Side-chain swaps in a minibinder against a YfcL family protein

The target is a YfcL family protein from Thalassotalea.

Target sequence: MVHLSDLYHHFDQLAAQDVISDELFASSYIRGFIALSAGEFGDENQVISTPLIEHVSESMTAARTELSPSDREVVKCYWHQLIEQLAVKG

Starting binder sequence: SLPPMLRRMGHFLAGVDENVRVSPEDTREIFLLAADPGASEEEVKELLRKVFPSLSDEYLAVYAKILKKFAKRIVEREAAQ

Predicted starting complex, target first:
């Protein structure tokens, strides 16, 4: 099981690498949406659930015009990769 | 209620410290400073310390770099429209 705190730890490790990359930008952006959605489903000790993933996905889709087409693709690709990794572990 | 540029910055800032809700006023201040090519990373870091007082200096320094790059991307998207 993957807890929300585990995911935040992963994002913190990416930020600590001191390397500016598309992955860092995408993960930092997505982390914000997760933080905004997560309160509906529990605290940071919650298990990452399908309802949380769906809520985050819907929120990012609703906000998609914030991003250029290229940044949107970077974020979309990273989010799909992250979901796949979470599904394998769960 | 926030302009699209500030909403994008707001979503980014929500992830910096999930225990802190950043006001629209602080979001605007952070964006304007980070987007200013004349502002140093140290200046941005010190503003972030005021908004996120519980984060370590090392973490704030990393986010100052990220925010300057992110704000630049936001400005470039607006200039392309």
């Amino acid at each position: 099981m993957v807890h929300l705190s585990d995911l935040y730890h992963h994002f913190d490790q990416l930020a600590a690498q001191d390397v500016i990359s598309d992955e860092l930008f995408a993960s930092s952006y997505i982390r914000g949406f997760i933080a905004l959605s997560a309160g509906e489903f529990g605290d940071e000790n919650q298990v990452i659930s399908t309802p949380l993933i769906e809520h985050v996905s819907e929120s990012m889709t609703a906000a998609r015009t914030e991003l250029s087409p290229s940044d949107r693709e970077v974020v979309k690709c990273y989010w799909h990769q992250l979901i796949e990794q979470l599904a394998v572990k769960g | 209620s926030l302009p699209p540029m500030l909403r994008r910055m707001g979503h980014f800032l929500a992830g910096v410290d999930e225990n802190v809700r950043v006001s629209p006023e602080d979001t605007r201040e952070i964006f304007l400073l980070a987007a200013d090519p004349g502002a140093s990373e140290e200046e941005v870091k010190e503003l972030l310390r005021k908004v996120f007082p519980s984060l370590s200096d090392e973490y704030l320094a990393v986010y100052a770099k990220i925010l300057k790059k992110f704000a630049k991307r936001i400005v470039e998207r607006e200039a392309a429209q």

All structures and binding outcomes here are computational estimates, and none has been measured.

The first step, H11Y+G15D, gives a far poorer predicted binder than the starting design. In the binder's first helix, His11 rests against target Tyr29 and Phe33 and hydrogen-bonds to Glu66, while the Gly15 backbone hydrogen-bonds to target Arg31. The variant has no reliable modelled pose, and either enlarged side chain could be responsible. The start remains the parent, the best design so far, on which each swap is made.

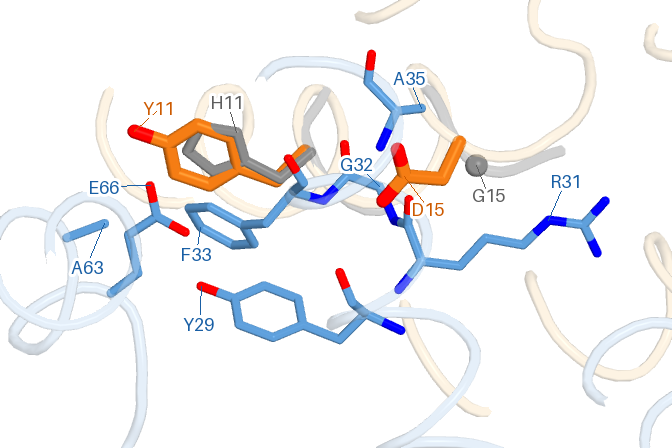
H11Y+G15D overlaid on the parent's pose near target Tyr29, Arg31, Phe33 and Glu66, with old side chains gray, new ones orange and target residues blue. Only one of the repeated predictions is pictured each time, with dashes for its possible hydrogen bonds; the description keeps to bonds found in a majority of the models.

H11K alone is expected to hurt badly. Lysine might seem a good partner for target Glu66, yet the binder can no longer be placed with confidence. A flexible charged chain probably cannot replace a compact ring that both hydrogen-bonds and fits against aromatic residues.

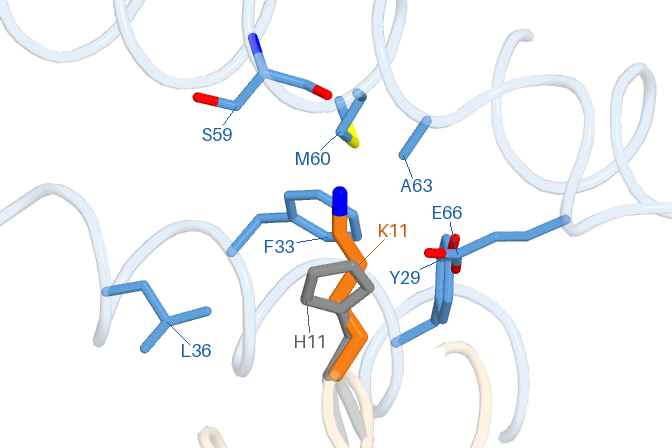
H11K overlaid on the parent's pose, beside target Tyr29, Phe33 and Glu66.

I74L, in the binder's fourth helix, yields a poorer predicted binder. Ile74 has no consistent target contact in the parent and the variant's pose is uncertain, so the contacts do not explain this loss.

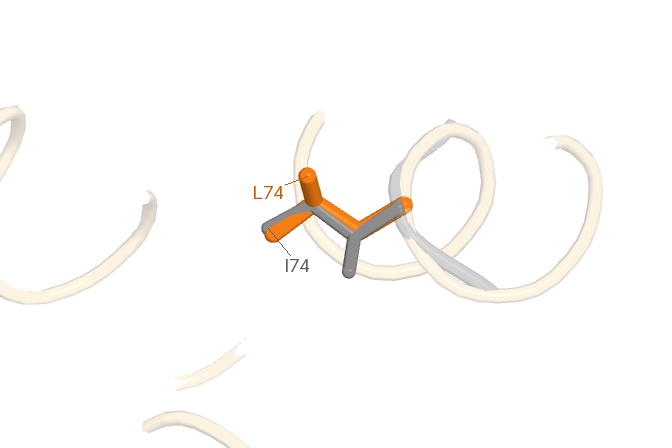
I74L overlaid on the parent's pose, with no target residue near enough to draw.

I66F, in the same helix, is expected to hurt. Ile66 makes a hydrophobic contact with target Leu24, whereas the phenylalanine variant finds no dependable pose. The ring is also hydrophobic, so size or shape may be the difficulty.

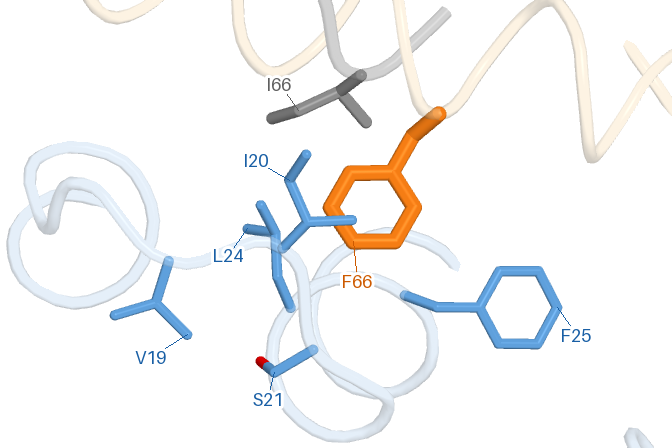
I66F with target Ile20, Leu24 and Phe25.

With G15E+Y59F, predicted binding falls sharply and the pose becomes uncertain. Glutamate adds bulk and charge where the binder's backbone meets target Arg31. Phenylalanine removes the hydroxyl through which Tyr59, in the fourth helix, bonds to target Asp12. Either change could be costly.

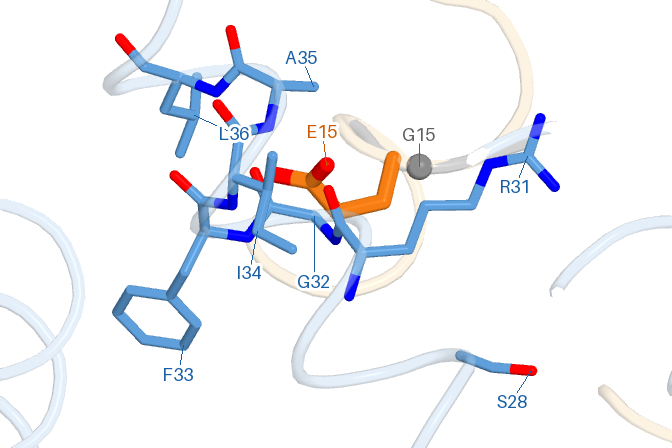
G15E overlaid on the parent's pose, near target Ser28, Arg31 and Gly32.

H11M makes a much poorer predicted binder, with no trustworthy pose. Methionine could in principle lie against target Tyr29 and Phe33, but its side chain cannot donate a hydrogen bond to Glu66. Together with the lysine result, this suggests that histidine's shape and polarity both matter.

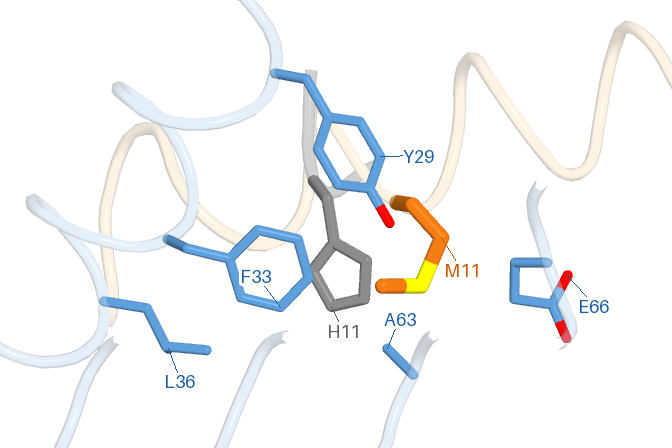
H11M among target Tyr29, Phe33 and Glu66.

The pair R21M+I66W is expected to hurt. Binder Arg21, in a loop, only grazes target Ala35 and Leu36, while Ile66 meets target Leu24. The new contacts cannot be read reliably. Tryptophan may fit poorly, as phenylalanine seemed to, but the loop swap could contribute.

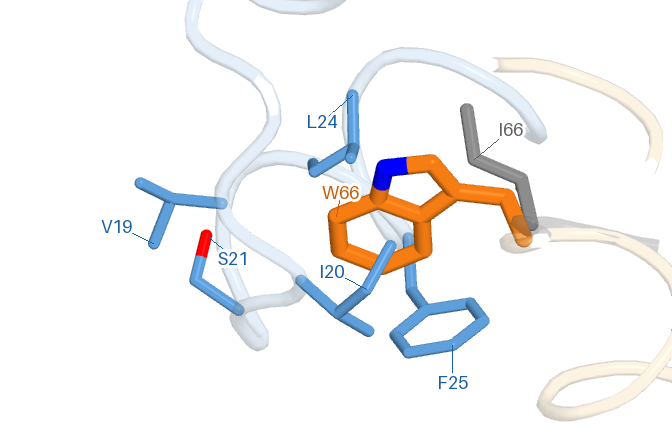
I66W overlaid on the parent's pose, beside target Ile20, Leu24 and Phe25.

F12N+I66L is a far poorer predicted binder and has no settled pose. Phe12, in the first helix, lies against target Ser28, and asparagine replaces its broad nonpolar surface with a small amide. That is the more drastic change, though leucine may also disturb the contact with target Leu24.

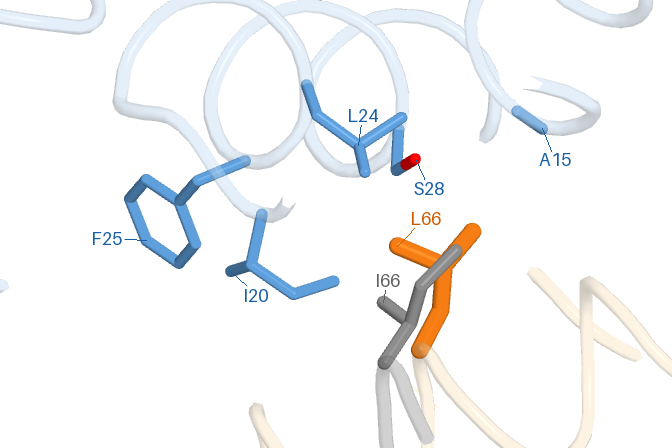
I66L with target Ala15, Leu24 and Phe25.

Y63W is expected to help greatly, and this variant becomes the parent. Tyr63, in the fourth helix, brushes target Ala15, Ser28 and Arg31. Tryptophan only lightly touches the latter two, and binder Glu18 loses its salt bridge to Arg31. The larger ring may fill space better, but the contacts do not account for so large a gain.

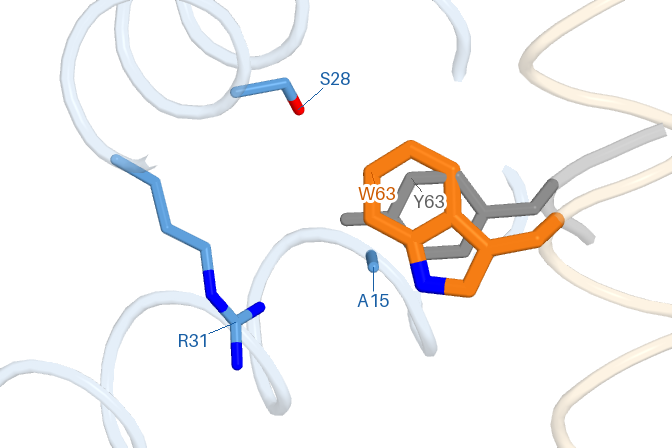
Y63W beside target Ala15, Ser28 and Arg31.

R7H+R73Y gives a much poorer predicted binder than this new parent, with no reliable placement. Arg7, in the first helix, touches target Glu66. Arg73, in the fourth, lies against target Phe25 and forms salt bridges with Asp22 and Asp71. Neutral tyrosine cannot keep those bridges, a plausible cause, although the two swaps are not tested separately.

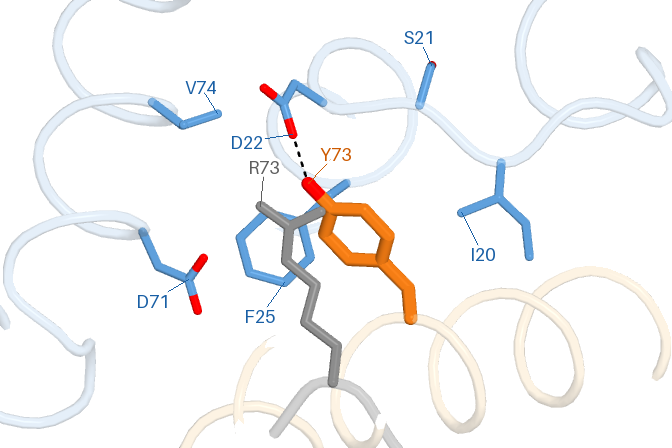
R73Y near target Asp22, Phe25 and Asp71.

F12I+F70L produces a far better predicted binder, and both swaps are carried forward. Ile12 keeps the contacts that Phe12 makes in the parent, with target Phe25, Ser28 and Tyr29. Leu70, in the fourth helix, retains target Leu24 and Phe25 but gives up Ser28.

Elsewhere, binder Arg8 gains contact with target Tyr29, Trp63 settles against target Arg31, and Lys69 replaces Lys65 in a salt bridge to target Asp18. Binder Val62 and Arg77 lose their packing against target Ala15 and Asp71, respectively. The smaller hydrophobic side chains may let the helices seat more comfortably, but the credit belongs to the pair.

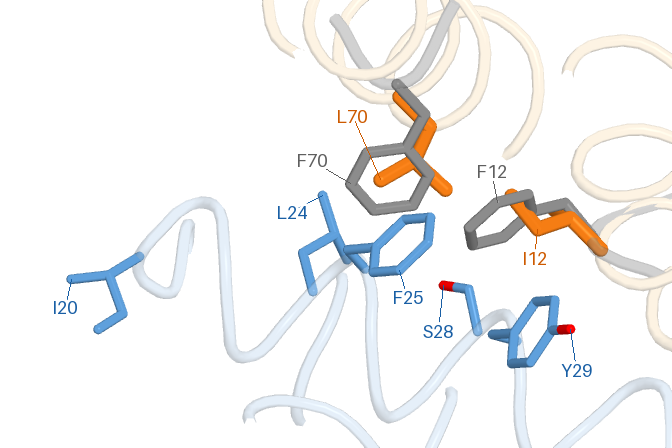
F12I+F70L with target Leu24, Phe25, Ser28 and Tyr29.

The next step, H11W+I12Q, is expected to hurt severely. It puts a bulky ring where His11 bonds to target Glu66, and a polar amide where Ile12 meets target Phe25, Ser28 and Tyr29. No convincing pose emerges, echoing the earlier histidine replacements and the variant carrying Asn12.

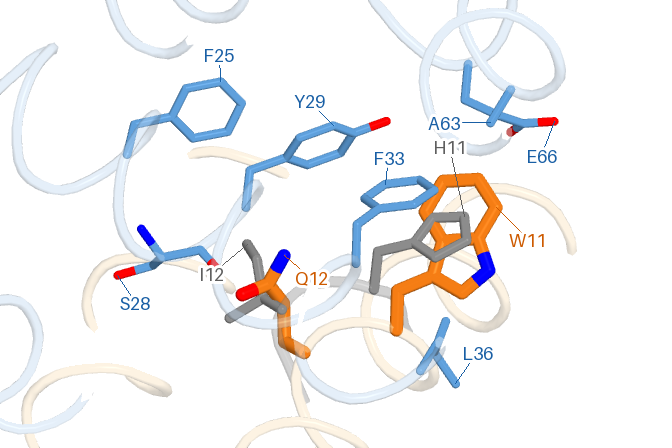
H11W+I12Q among target Phe25, Tyr29, Phe33 and Glu66.

G15D+R21V leaves a far poorer predicted binder whose placement is unresolved. Binder Arg21 only skims target Leu36, so suspicion falls mainly on the aspartate, which may obstruct the backbone's approach to target Arg31.

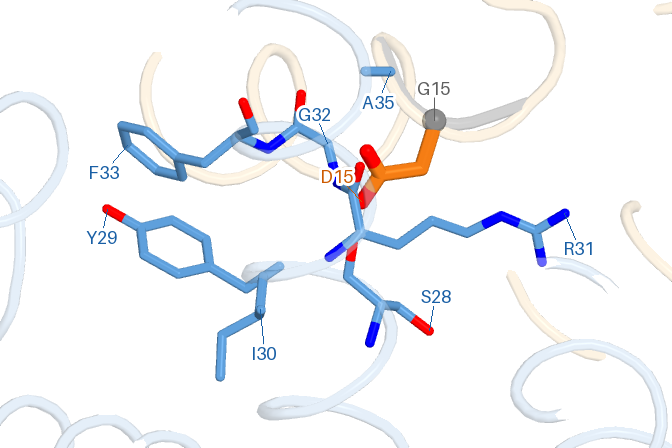
G15D overlaid on the parent's pose, near target Ser28, Arg31 and Gly32.

On its own, G15L is expected to do considerable harm. The backbone bond to target Arg31 gives way to leucine contacts with Tyr29, Gly32 and Phe33, and the binder shifts. It gains some contacts, including Glu18 with target Leu36, but Arg7 loses its packing against target Glu66, and Arg8 loses both target Tyr29 and its bond to the Glu66 backbone. Glycine probably suits this spot because there is no room for a side chain.

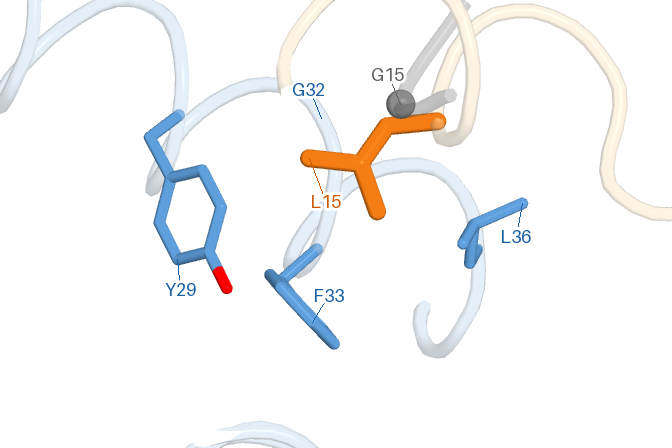
G15L with the old binder overlaid on the new pose, beside target Tyr29, Gly32 and Phe33.

R7N+V62F is a better predicted binder and becomes the parent. Asn7 still touches target Glu66 but lacks arginine's salt bridge. In the fourth helix, Val62 has no steady partner, whereas Phe62 reaches target Asp12, Ala15 and Ala16. Binder Ile74 also gains target Phe25, while Arg77 loses a hydrogen bond to target Ser70. Covering the small alanines with a ring may outweigh the losses, though neither swap is isolated.

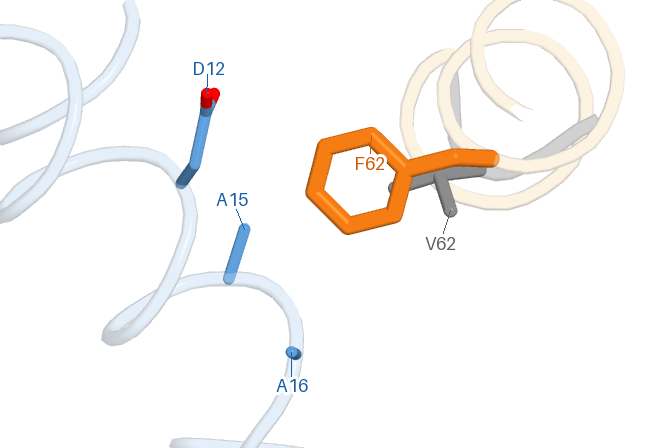
V62F beside target Asp12, Ala15 and Ala16.

G15D+I66F is expected to hurt greatly and yields no credible pose. In the parent, Gly15 bonds to target Arg31 and Ile66 nestles against target Ala15 and Leu24. Crowding at both sites would agree with the earlier steps.

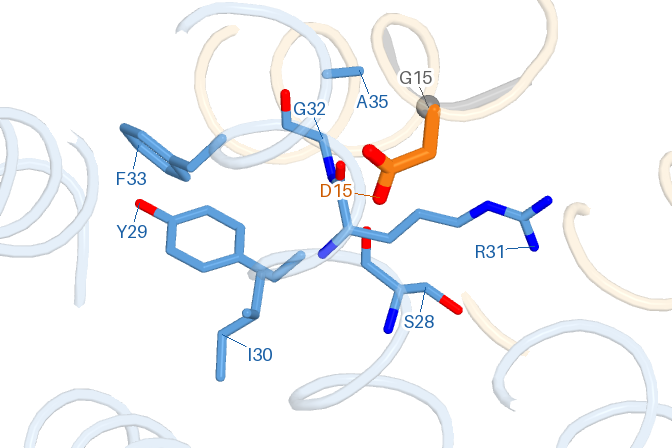
G15D overlaid on the parent's pose, with target Arg31, Gly32 and Ala35.

The best design overall carries R7N+F12I+V62F+Y63W+F70L. It is a far better predicted binder than the start, and its interface is modelled with confidence.

Final binder sequence: SLPPMLNRMGHILAGVDENVRVSPEDTREIFLLAADPGASEEEVKELLRKVFPSLSDEYLAFWAKILKKLAKRIVEREAAQ

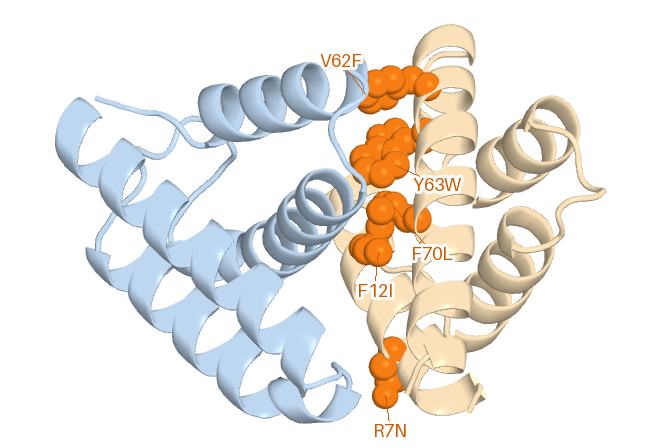
The whole final complex, with the target pale blue, the binder pale orange and side chains that differ from the start as orange spheres.

The predictions favor a binder that engages this target through its first and fourth helices. In the first, they favor histidine at 11 for target Tyr29, Phe33 and Glu66, a hydrophobic residue at 12, and glycine at 15 for the backbone bond to target Arg31. In the fourth, they favor tryptophan at 63 against target Arg31 and aliphatic residues at 66, 70 and 74 around target Leu24 and Phe25. Ile12 with Leu70, and Asn7 with the aromatic Phe62, are supported only as pairs.

Around this core, the modelled interface keeps binder Arg8 bonded to target Glu66, Tyr59 to target Asp12, and the positive Lys69, Arg73 and Arg77 paired with the target's acidic Asp18, Asp22 and Asp71. The predictions argue against adding a side chain at 15, replacing His11, or placing an aromatic ring at 66 or leucine at 74. Less certainly, since the evidence comes from paired swaps, they also disfavor a polar residue at 12 and loss of the charge at 73.